# Side-chain replacements in a nanobody designed against an FDX-ACB domain

An aspartate on an exposed helix lay at the centre of the binding site, within reach of all three complementarity-determining regions (CDRs) of the starting nanobody. It belonged to the target, the FDX-ACB domain of the phenylalanine--tRNA ligase beta subunit from Pseudoalteromonas translucida.

Target sequence: SKFPSNRRDIAILVQESVNIGDILTAIEKVGGNQLVDLNLFDVYKGKGIEPNYKSLAIALTLQSVDRTLEEKDINLVVDNVVATLAEQFNASLR

Starting nanobody (VHH, 119 residues): EVQLLESGGGEVQPGGSLRLSCAASGFTLSDYLMSWYRQAPGKQREWVSHIITDGDTYYAESVKGRFTISRDNAKNTLYLQMSSLRAEDTAVYYCARANYSLGGWLDVWGQGTLVTVKP

In silico complex, binder last:
């Protein structure tokens, strides 16, 4: 695409038993065609995190094929991702 | 100065109801995903509910059907209506703002309001 892309990072806390692949799949489903890249770039365990929990850092790259996304467009996609992860996996923002 | 101030906590009997308020100042509440979290003594802070910018609402399984998040944009205030309260709902309740421009985390928290459900 010749339109700008926009990156937003989220950091979520989930139980260790939650499958990372399931989280990434849910993000792809909710993010739709404007989510052009999805990257898990860090996993944290231990210090500052309750046993049996893990912290995931995930980069979302958003872009449209036919226009420049406005901030409200970007935020709504990220809102829906965050809210879906909270509901489906009991994920918390950090 | 960006601030959130919770109120409405107190003691209540099992099965009872309370409404929590979260007054926002320094920003427009409806421009952000807003959340309620709670923390019981000795436990990790736990997600309770989100309301997202378009007004859709989301709930933790443990409170679904009993709690309702809402906002009044004219008063710049977030609410949590709690009903059918149980002992396990005893916690300090916090409202929080999500900010994706700062790395997608909860960047503003209130000081909390205590809810005690008596045994």
């Amino acid at each position: 695409s010749k339109f700008p892309s926009n990156r937003r990072d989220i950091a979520i806390l989930v139980q260790e038993s939650v499958n990372i692949g399931d989280i990434l799949t849910a993000i792809e489903k909710v993010g739709g065609n404007q989510l052009v890249d999805l990257n898990l770039f860090d996993v944290y365990k231990g210090k500052g995190i309750e046993p049996n929990y893990k912290s995931l850092a995930i980069a979302l790259t958003l872009q449209s094929v036919d226009r420049t996304l406005e901030e409200k467009d970007i935020n709504l996609v990220v809102d829906n991702v965050v809210a879906t992860l909270a509901e489906q996996f009991n994920a918390s923002l950090r | 100065e960006v601030q959130l101030l919770e109120s409405g906590g107190g003691e209540v009997q099992p099965g009872g109801s309370l409404r929590l308020s979260c007054a926002a100042s320094g920003f427009t509440l409806s421009d952000y995903l807003m959340s309620w979290y709670r923390q019981a003594p000795g436990k990790q802070r736990e997600w309770v509910s989100h309301i997202i910018t378009d007004g859709d609402t989301y709930y933790a399984e443990s409170v679904k059907g009993r709690f309702t998040i809402s906002r009044d944009n004219a008063k710049n205030t977030l609410y949590l209506q709690m009903s059918s309260l149980r002992a396990e709902d005893t916690a300090v309740y916090y409202c929080a703002r999500a900010n994706y421009s700062l790395g997608g985390w909860l960047d503003v928290w209130g000081q909390g309001t205590l809810v005690t459900v008596k045994p």

All structures and binding changes were computed by a model, not measured. Residues are numbered sequentially along each chain, without an antibody numbering scheme.

At the start, binder Leu33, Ile52, Thr53 and Tyr100 surrounded that aspartate, Asp79, while the CDR3 backbone formed hydrogen bonds with target Asp9 and Arg94. Each mutant was compared with the baseline, the best design up to that point.

## 1. T53S+W105I

Swapping in T53S+W105I gave a stronger predicted binder. In CDR2, Ser53 kept both of threonine's hydrogen bonds to target Asp79. In CDR3, Ile105 rested against target Arg94, which tryptophan had only grazed. That closer fit may explain the gain, although neither replacement was tested alone. The mutant became the baseline.

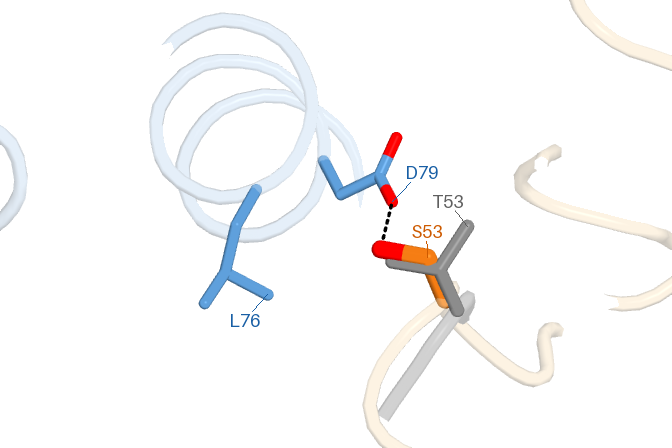
T53S beside target Leu76 and Asp79, with the old side chain gray, the new one orange and target residues blue. In every panel, a dashed line is a polar contact in that particular model; the text counts only contacts that most of the models share.

## 2. Y58N+G104W

When modelled, Y58N+G104W appeared to impair binding severely. Binder Tyr58 in CDR2 had hydrogen-bonded to target Asn80 and covered Ala83 and Glu87, while Gly104 in CDR3 had paired with the backbone of target Asp9 and Ala11. The mutant could not be placed reliably, perhaps because it lost a ring at one site and gained bulk at the other.

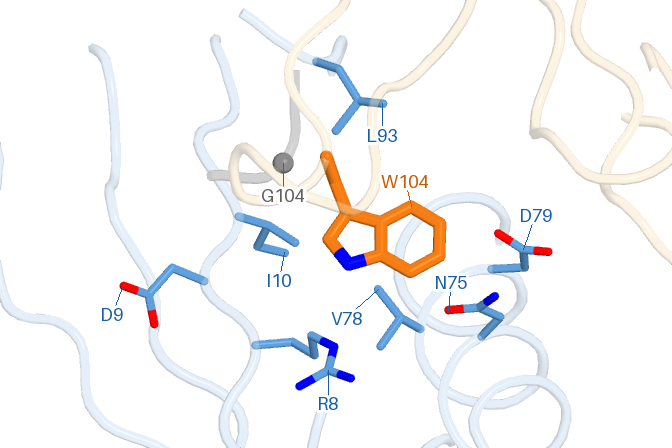
G104W among target residues including Asp9, Ile10, Val78 and Leu93.

## 3. H50G+I105L

According to the model, H50G+I105L likely diminished binding greatly. His50 in CDR2 had lain against target Ala83, and binder Ile105 against target Arg94. No dependable complex emerged. Glycine may have left a gap over the small alanine, but the different branching of leucine could also have contributed.

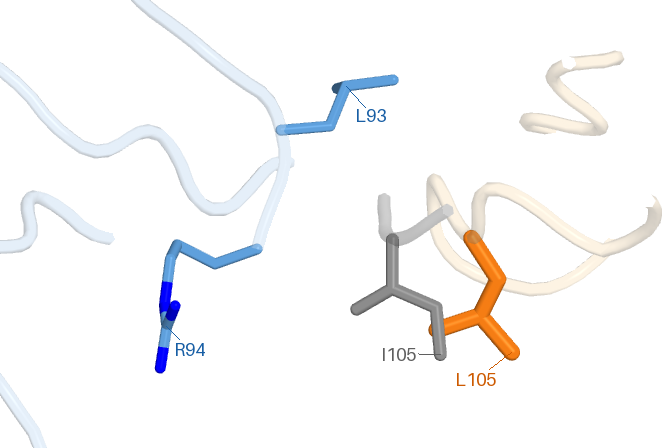
I105L beside target Leu93 and Arg94.

## 4. G103H

With G103H in the binder, predicted affinity rose. Gly103 in CDR3 had only brushed target Asp9, Ile10 and Ala11, whereas His103 formed a backbone-to-backbone hydrogen bond with Ala11. Since the bond did not involve the imidazole ring, the less flexible residue may have helped by settling the loop against the target strand. The replacement was carried forward.

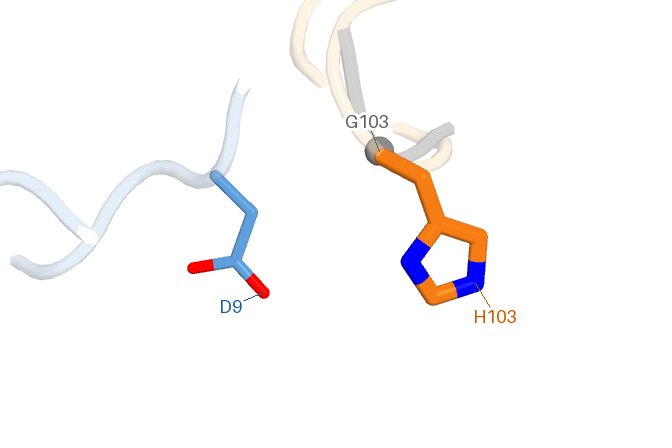
G103H next to target Asp9.

## 5. L33I+D54Y

The L33I+D54Y mutant was predicted to associate far less readily than the baseline. Leu33 in CDR1 had contacted target Asp79 and Val82, and Asp54 in CDR2 had contacted target Leu76. Either a beta-branched isoleucine or a large tyrosine might fit poorly against the helix, but the mutant's position was too uncertain to tell.

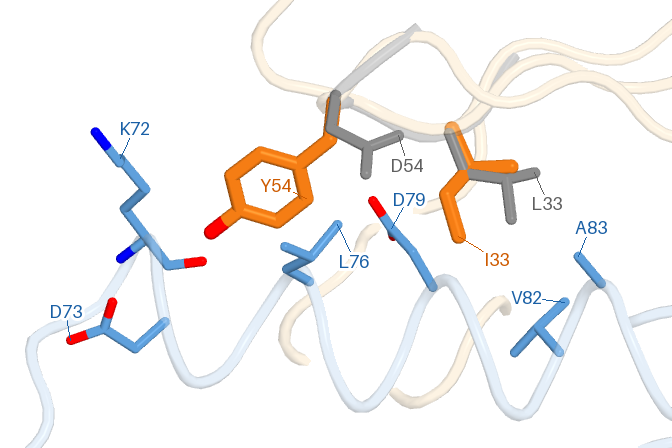
L33I+D54Y laid onto the earlier design's pose, near target Leu76, Asp79 and Val82.

## 6. L33K

Introducing L33K alone left a much weaker predicted binder, with no convincing bound arrangement. Lysine might seem a natural partner for target Asp79, but binder Leu33 had also lain against the nonpolar target Val82. The position probably called for close hydrophobic packing, where burying a charge is costly.

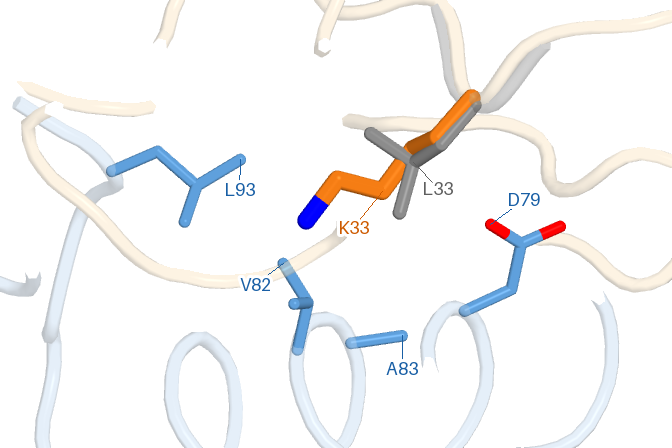
L33K superimposed on the earlier design's pose, with target Asp79, Val82, Ala83 and Leu93.

## 7. N99R+I105Y

The modelled pair N99R+I105Y appeared to weaken binding sharply. CDR3 position 99 made no consistent target contact with either side chain. Binder Tyr105 only skimmed target Leu93 and Arg94, giving up isoleucine's packing on the latter. Binder Tyr37 also lost contact with target Ser92, and binder Gly104 and Leu106 lost backbone bonds to target Ala11 and Arg94, respectively, suggesting a disturbance along this edge of the interface.

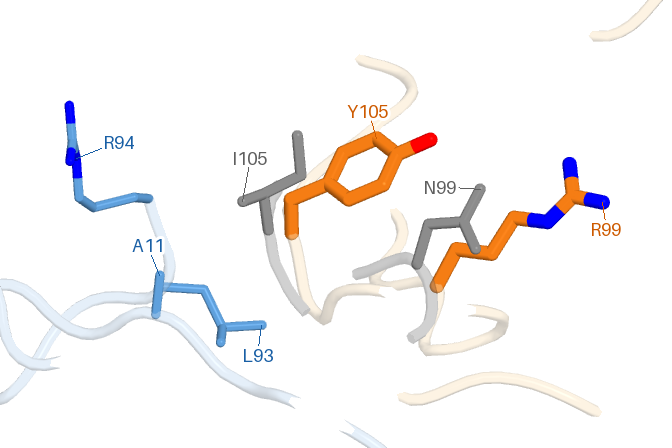
N99R+I105Y with target Ala11, Leu93 and Arg94.

## 8. Y58D+A98L

The model indicated that Y58D+A98L likely reduced binding. The nanobody adopted a different pose, in which its Asp58 formed a salt bridge with target Arg7 in place of tyrosine's contacts with Asn80 and Ala83. Leu98 in CDR3 met target Ile10 and Ala11, whereas alanine had scarcely reached Leu93. The new contacts apparently did not compensate for leaving the original arrangement.

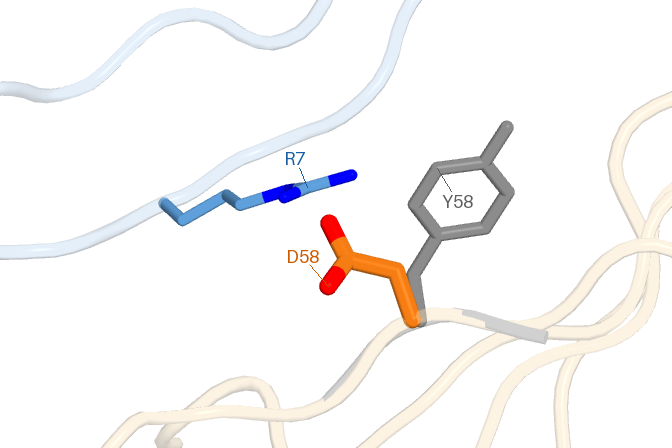
Y58D near target Arg7, with the old binder laid onto the new pose.

## 9. Y58G

When the binder carried Y58G, its computed affinity fell steeply. Glycine lost the hydrogen bond to target Asn80 and the packing on Ala83, and hardly reached Glu87. Binder His50 gained contact with target Glu87, but framework Lys64 lost its salt bridge to that residue. This single replacement suggested that the Tyr58 side chain helped seat the binder on the helix.

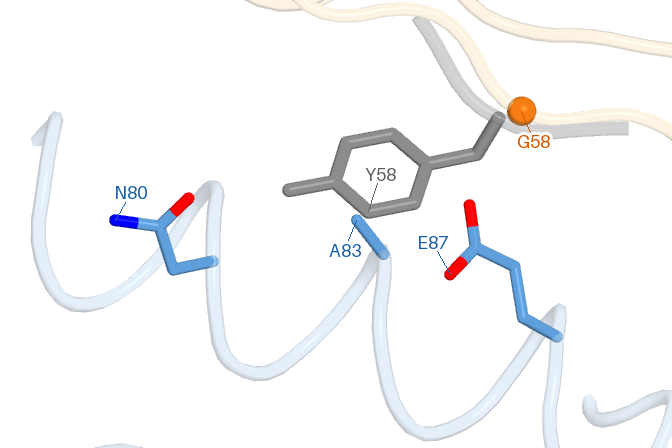
Y58G opposite target Asn80, Ala83 and Glu87.

## 10. I52Y+A98S

The I52Y+A98S mutant was expected to bind far less readily than the baseline, and its placement was unreliable. Ile52 in CDR2 had pressed against target Asp79, while binder Ala98 had made only marginal contact with target Leu93. Crowding of the helix by tyrosine was plausible, although an effect of serine could not be excluded.

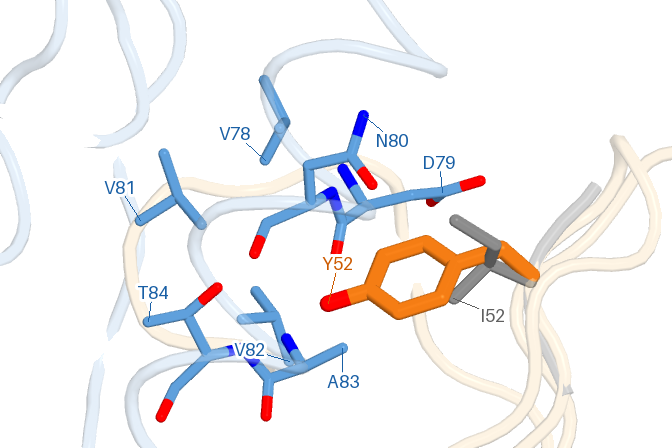
I52Y laid onto the earlier design's pose, alongside target Val78 through Thr84.

## 11. I52T+I105F

Substituting I52T+I105F produced a far weaker binder in the prediction. The two binder isoleucines had contacted target Asp79 and Arg94, respectively, and no well-defined complex was obtained without them. Threonine offered less nonpolar surface and phenylalanine added a rigid ring, either of which could have spoiled the fit.

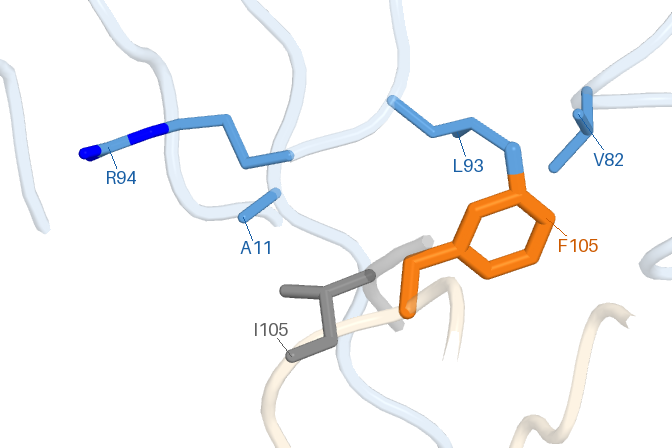
I105F with target Ala11, Val82, Leu93 and Arg94.

## 12. Y58A+Y100D

In the model, Y58A+Y100D appeared to damage binding heavily. Tyr100 in CDR3 had spanned target Asn75, Val78, Asp79 and Val82 and hydrogen-bonded to Asp79. An aspartate there probably brought like charges together, while alanine removed the binder ring that had reached target Asn80 and Ala83. No credible pose remained to distinguish these effects.

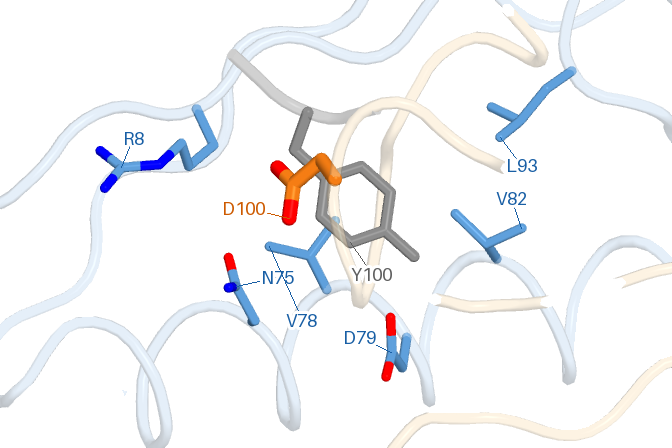
Y100D overlaid on the earlier design's pose, near target Asn75, Val78, Asp79 and Val82.

## 13. Y58F+G104P

By the model's account, Y58F+G104P likely had little effect on binding. Binder Phe58 lacked the hydrogen bond to target Asn80 but covered Ala83 and Glu87. Binder Pro104 gave up the backbone bonds to target Asp9 and Ala11 and only grazed Arg94, which also lost its packing with binder Ile105 and its bond with binder Leu106.

Gains elsewhere may have offset this: binder Tyr37 and Tyr59 hydrogen-bonded to target Leu93 and Glu87, respectively, and binder Ile52 met target Asn80. Taken with Y58G, the result suggested that the ring at position 58 mattered more than its hydroxyl. The baseline was retained.

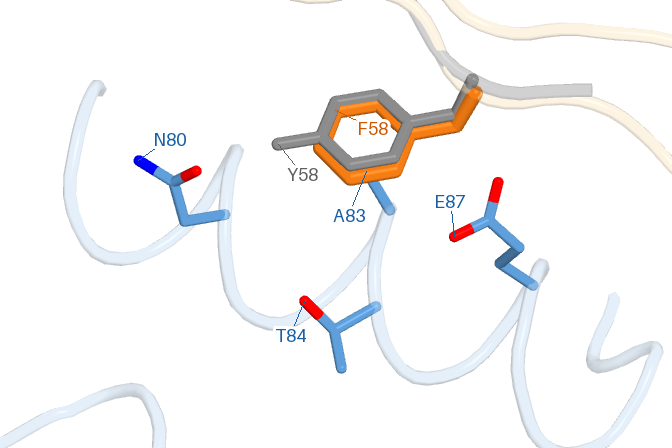
Y58F facing target Asn80, Ala83, Thr84 and Glu87.

## 14. L33N+D54V

With L33N+D54V, predicted affinity dropped sharply, and the binding geometry was unresolved. Asparagine put a polar amide where binder Leu33 had met target Asp79 and Val82, so the loss was consistent with a hydrophobic preference there. Valine also replaced the binder aspartate beside target Leu76, and its share was unknown.

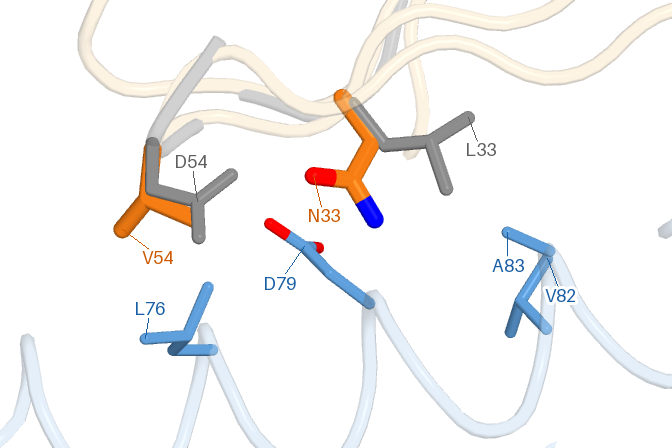
L33N+D54V placed on the earlier design's pose, with target Leu76, Asp79, Val82 and Ala83.

## 15. L33D+Y100D

The L33D+Y100D mutant was computed to associate much less readily than the baseline. Both original binder residues had contacted target Asp79 and Val82. Two short carboxylates probably stripped nonpolar cover from the valine and repelled the aspartate, although no trustworthy complex was available to confirm this.

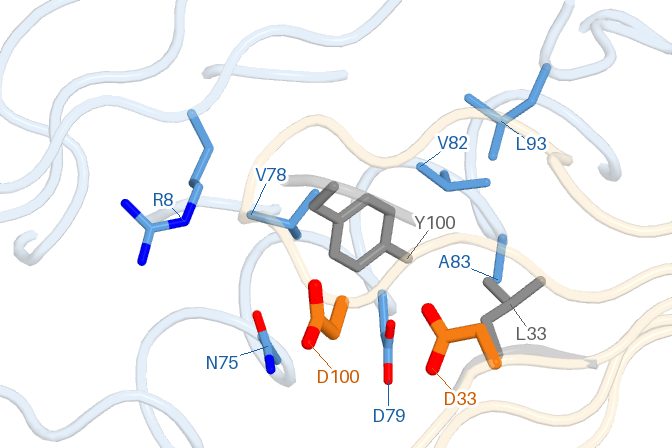
L33D+Y100D laid onto the earlier design's pose, around target Val78, Asp79 and Val82.

## 16. Y100V+G104V

Swapping in Y100V+G104V made the nanobody a much weaker predicted binder. Its Val100 touched target Arg8, Asn75 and Val78 but no longer Asp79 or Val82. Its Val104 contacted target Ile10, Val78 and Leu93, keeping the backbone bond to Asp9 but not that to Ala11.

Binder Ser53 also lost both bonds to target Asp79, and framework Gln44 parted from target Tyr53. Further new contacts with target Glu87 and Arg8 did not compensate, possibly because so much of the hold on Asp79 had gone.

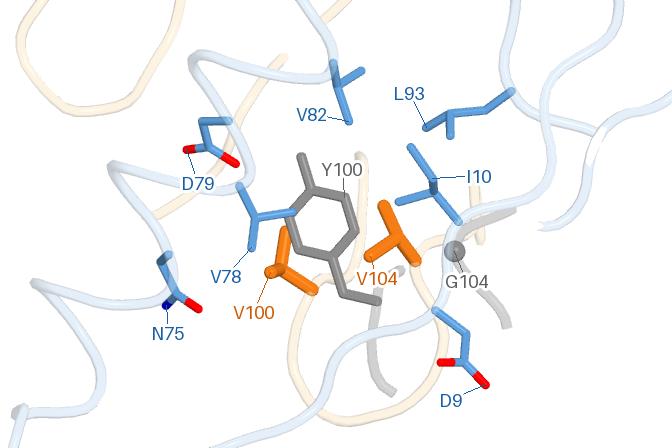
Y100V+G104V among target residues including Asp9, Ile10, Val78 and Asp79.

## 17. S53I+D56S

When modelled, S53I+D56S appeared to enhance binding. Binder Ile53 gave up serine's side-chain hydrogen bond to target Asp79, kept the backbone one, and lay across target Lys72, Asn75, Leu76 and Asp79. Framework Gln44 and Arg45 gained hydrogen bonds to target Tyr53 and the Leu93 backbone, respectively. CDR2 position 56 had no persistent target contact before or after, so broader packing on the helix was the likelier explanation, though it was not isolated. Both replacements were kept.

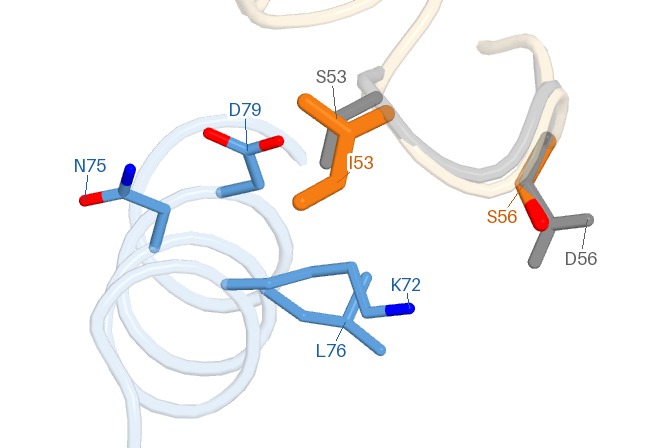
S53I+D56S with target Lys72, Asn75, Leu76 and Asp79.

## 18. Y100L+L106Q

The model suggested that Y100L+L106Q greatly diminished binding, and it gave no reliable placement. Leucine could not reproduce the hydrogen bond from binder Tyr100 to target Asp79 and offered less surface to the helix. Leu106 in CDR3 had rested on target Leu93 and bonded to the Arg94 backbone, and polar glutamine probably suited that leucine less well. Either replacement could have been responsible.

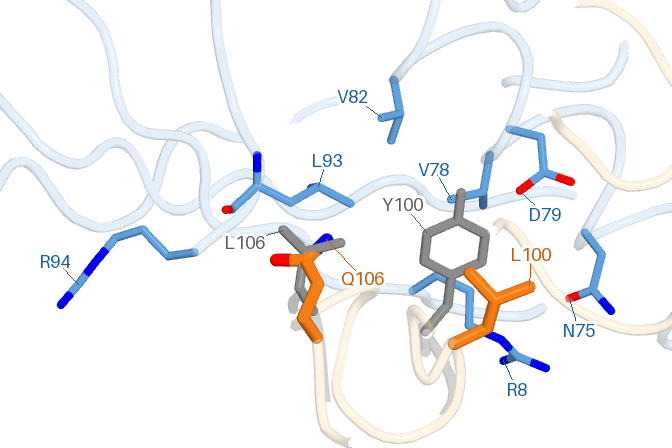
Y100L+L106Q near target residues including Asp79, Val82, Leu93 and Arg94.

## Final design

The best design was mutant 17, which differed from the start by T53I+D56S+G103H+W105I. Its interface was modelled with confidence, and its predicted binding was far better than that of the starting nanobody.

Final sequence: EVQLLESGGGEVQPGGSLRLSCAASGFTLSDYLMSWYRQAPGKQREWVSHIIIDGSTYYAESVKGRFTISRDNAKNTLYLQMSSLRAEDTAVYYCARANYSLHGILDVWGQGTLVTVKP

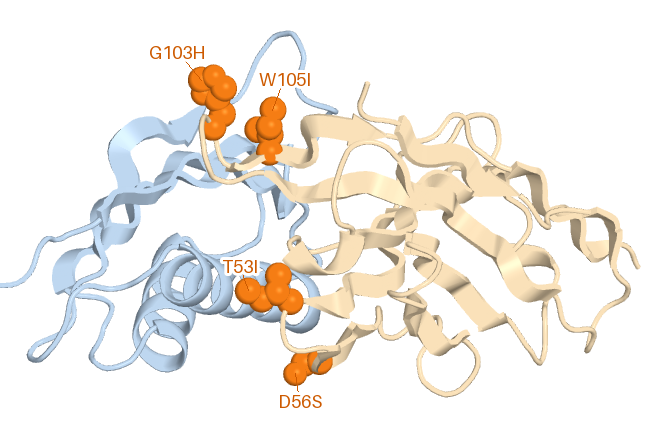
The whole final complex, with the target pale blue, the binder pale orange and the side chains that differ from the start as orange spheres.

## What the target favored

The predictions favored surrounding target Asp79 and its helix with uncharged packing residues and hydrogen-bond donors. On the binder, this meant leucine at 33, isoleucine at 52 and 53, and tyrosine at 100. Further along the helix, they favored an aromatic ring at binder position 58 over target Ala83, accompanied in the best design by binder His50, Trp47 and a salt bridge from Lys64 to target Glu87.

At the target's strand and C-terminal end, the preferred CDR3 had histidine at 103, glycine at 104 paired with the backbone of target Asp9 and Ala11, and aliphatic Ile105 and Leu106 against target Arg94 and Leu93. Proline at 104 was tolerated alongside Y58F.

The clearest changes to avoid, each tested alone, were lysine at binder position 33 and removal of the side chain at 58. With less certainty, because the replacements came in pairs, the predictions also disfavored other polar residues at 33, any tested substitute for Ile52 or Tyr100, tryptophan or valine at 104, and aromatic rings at 105.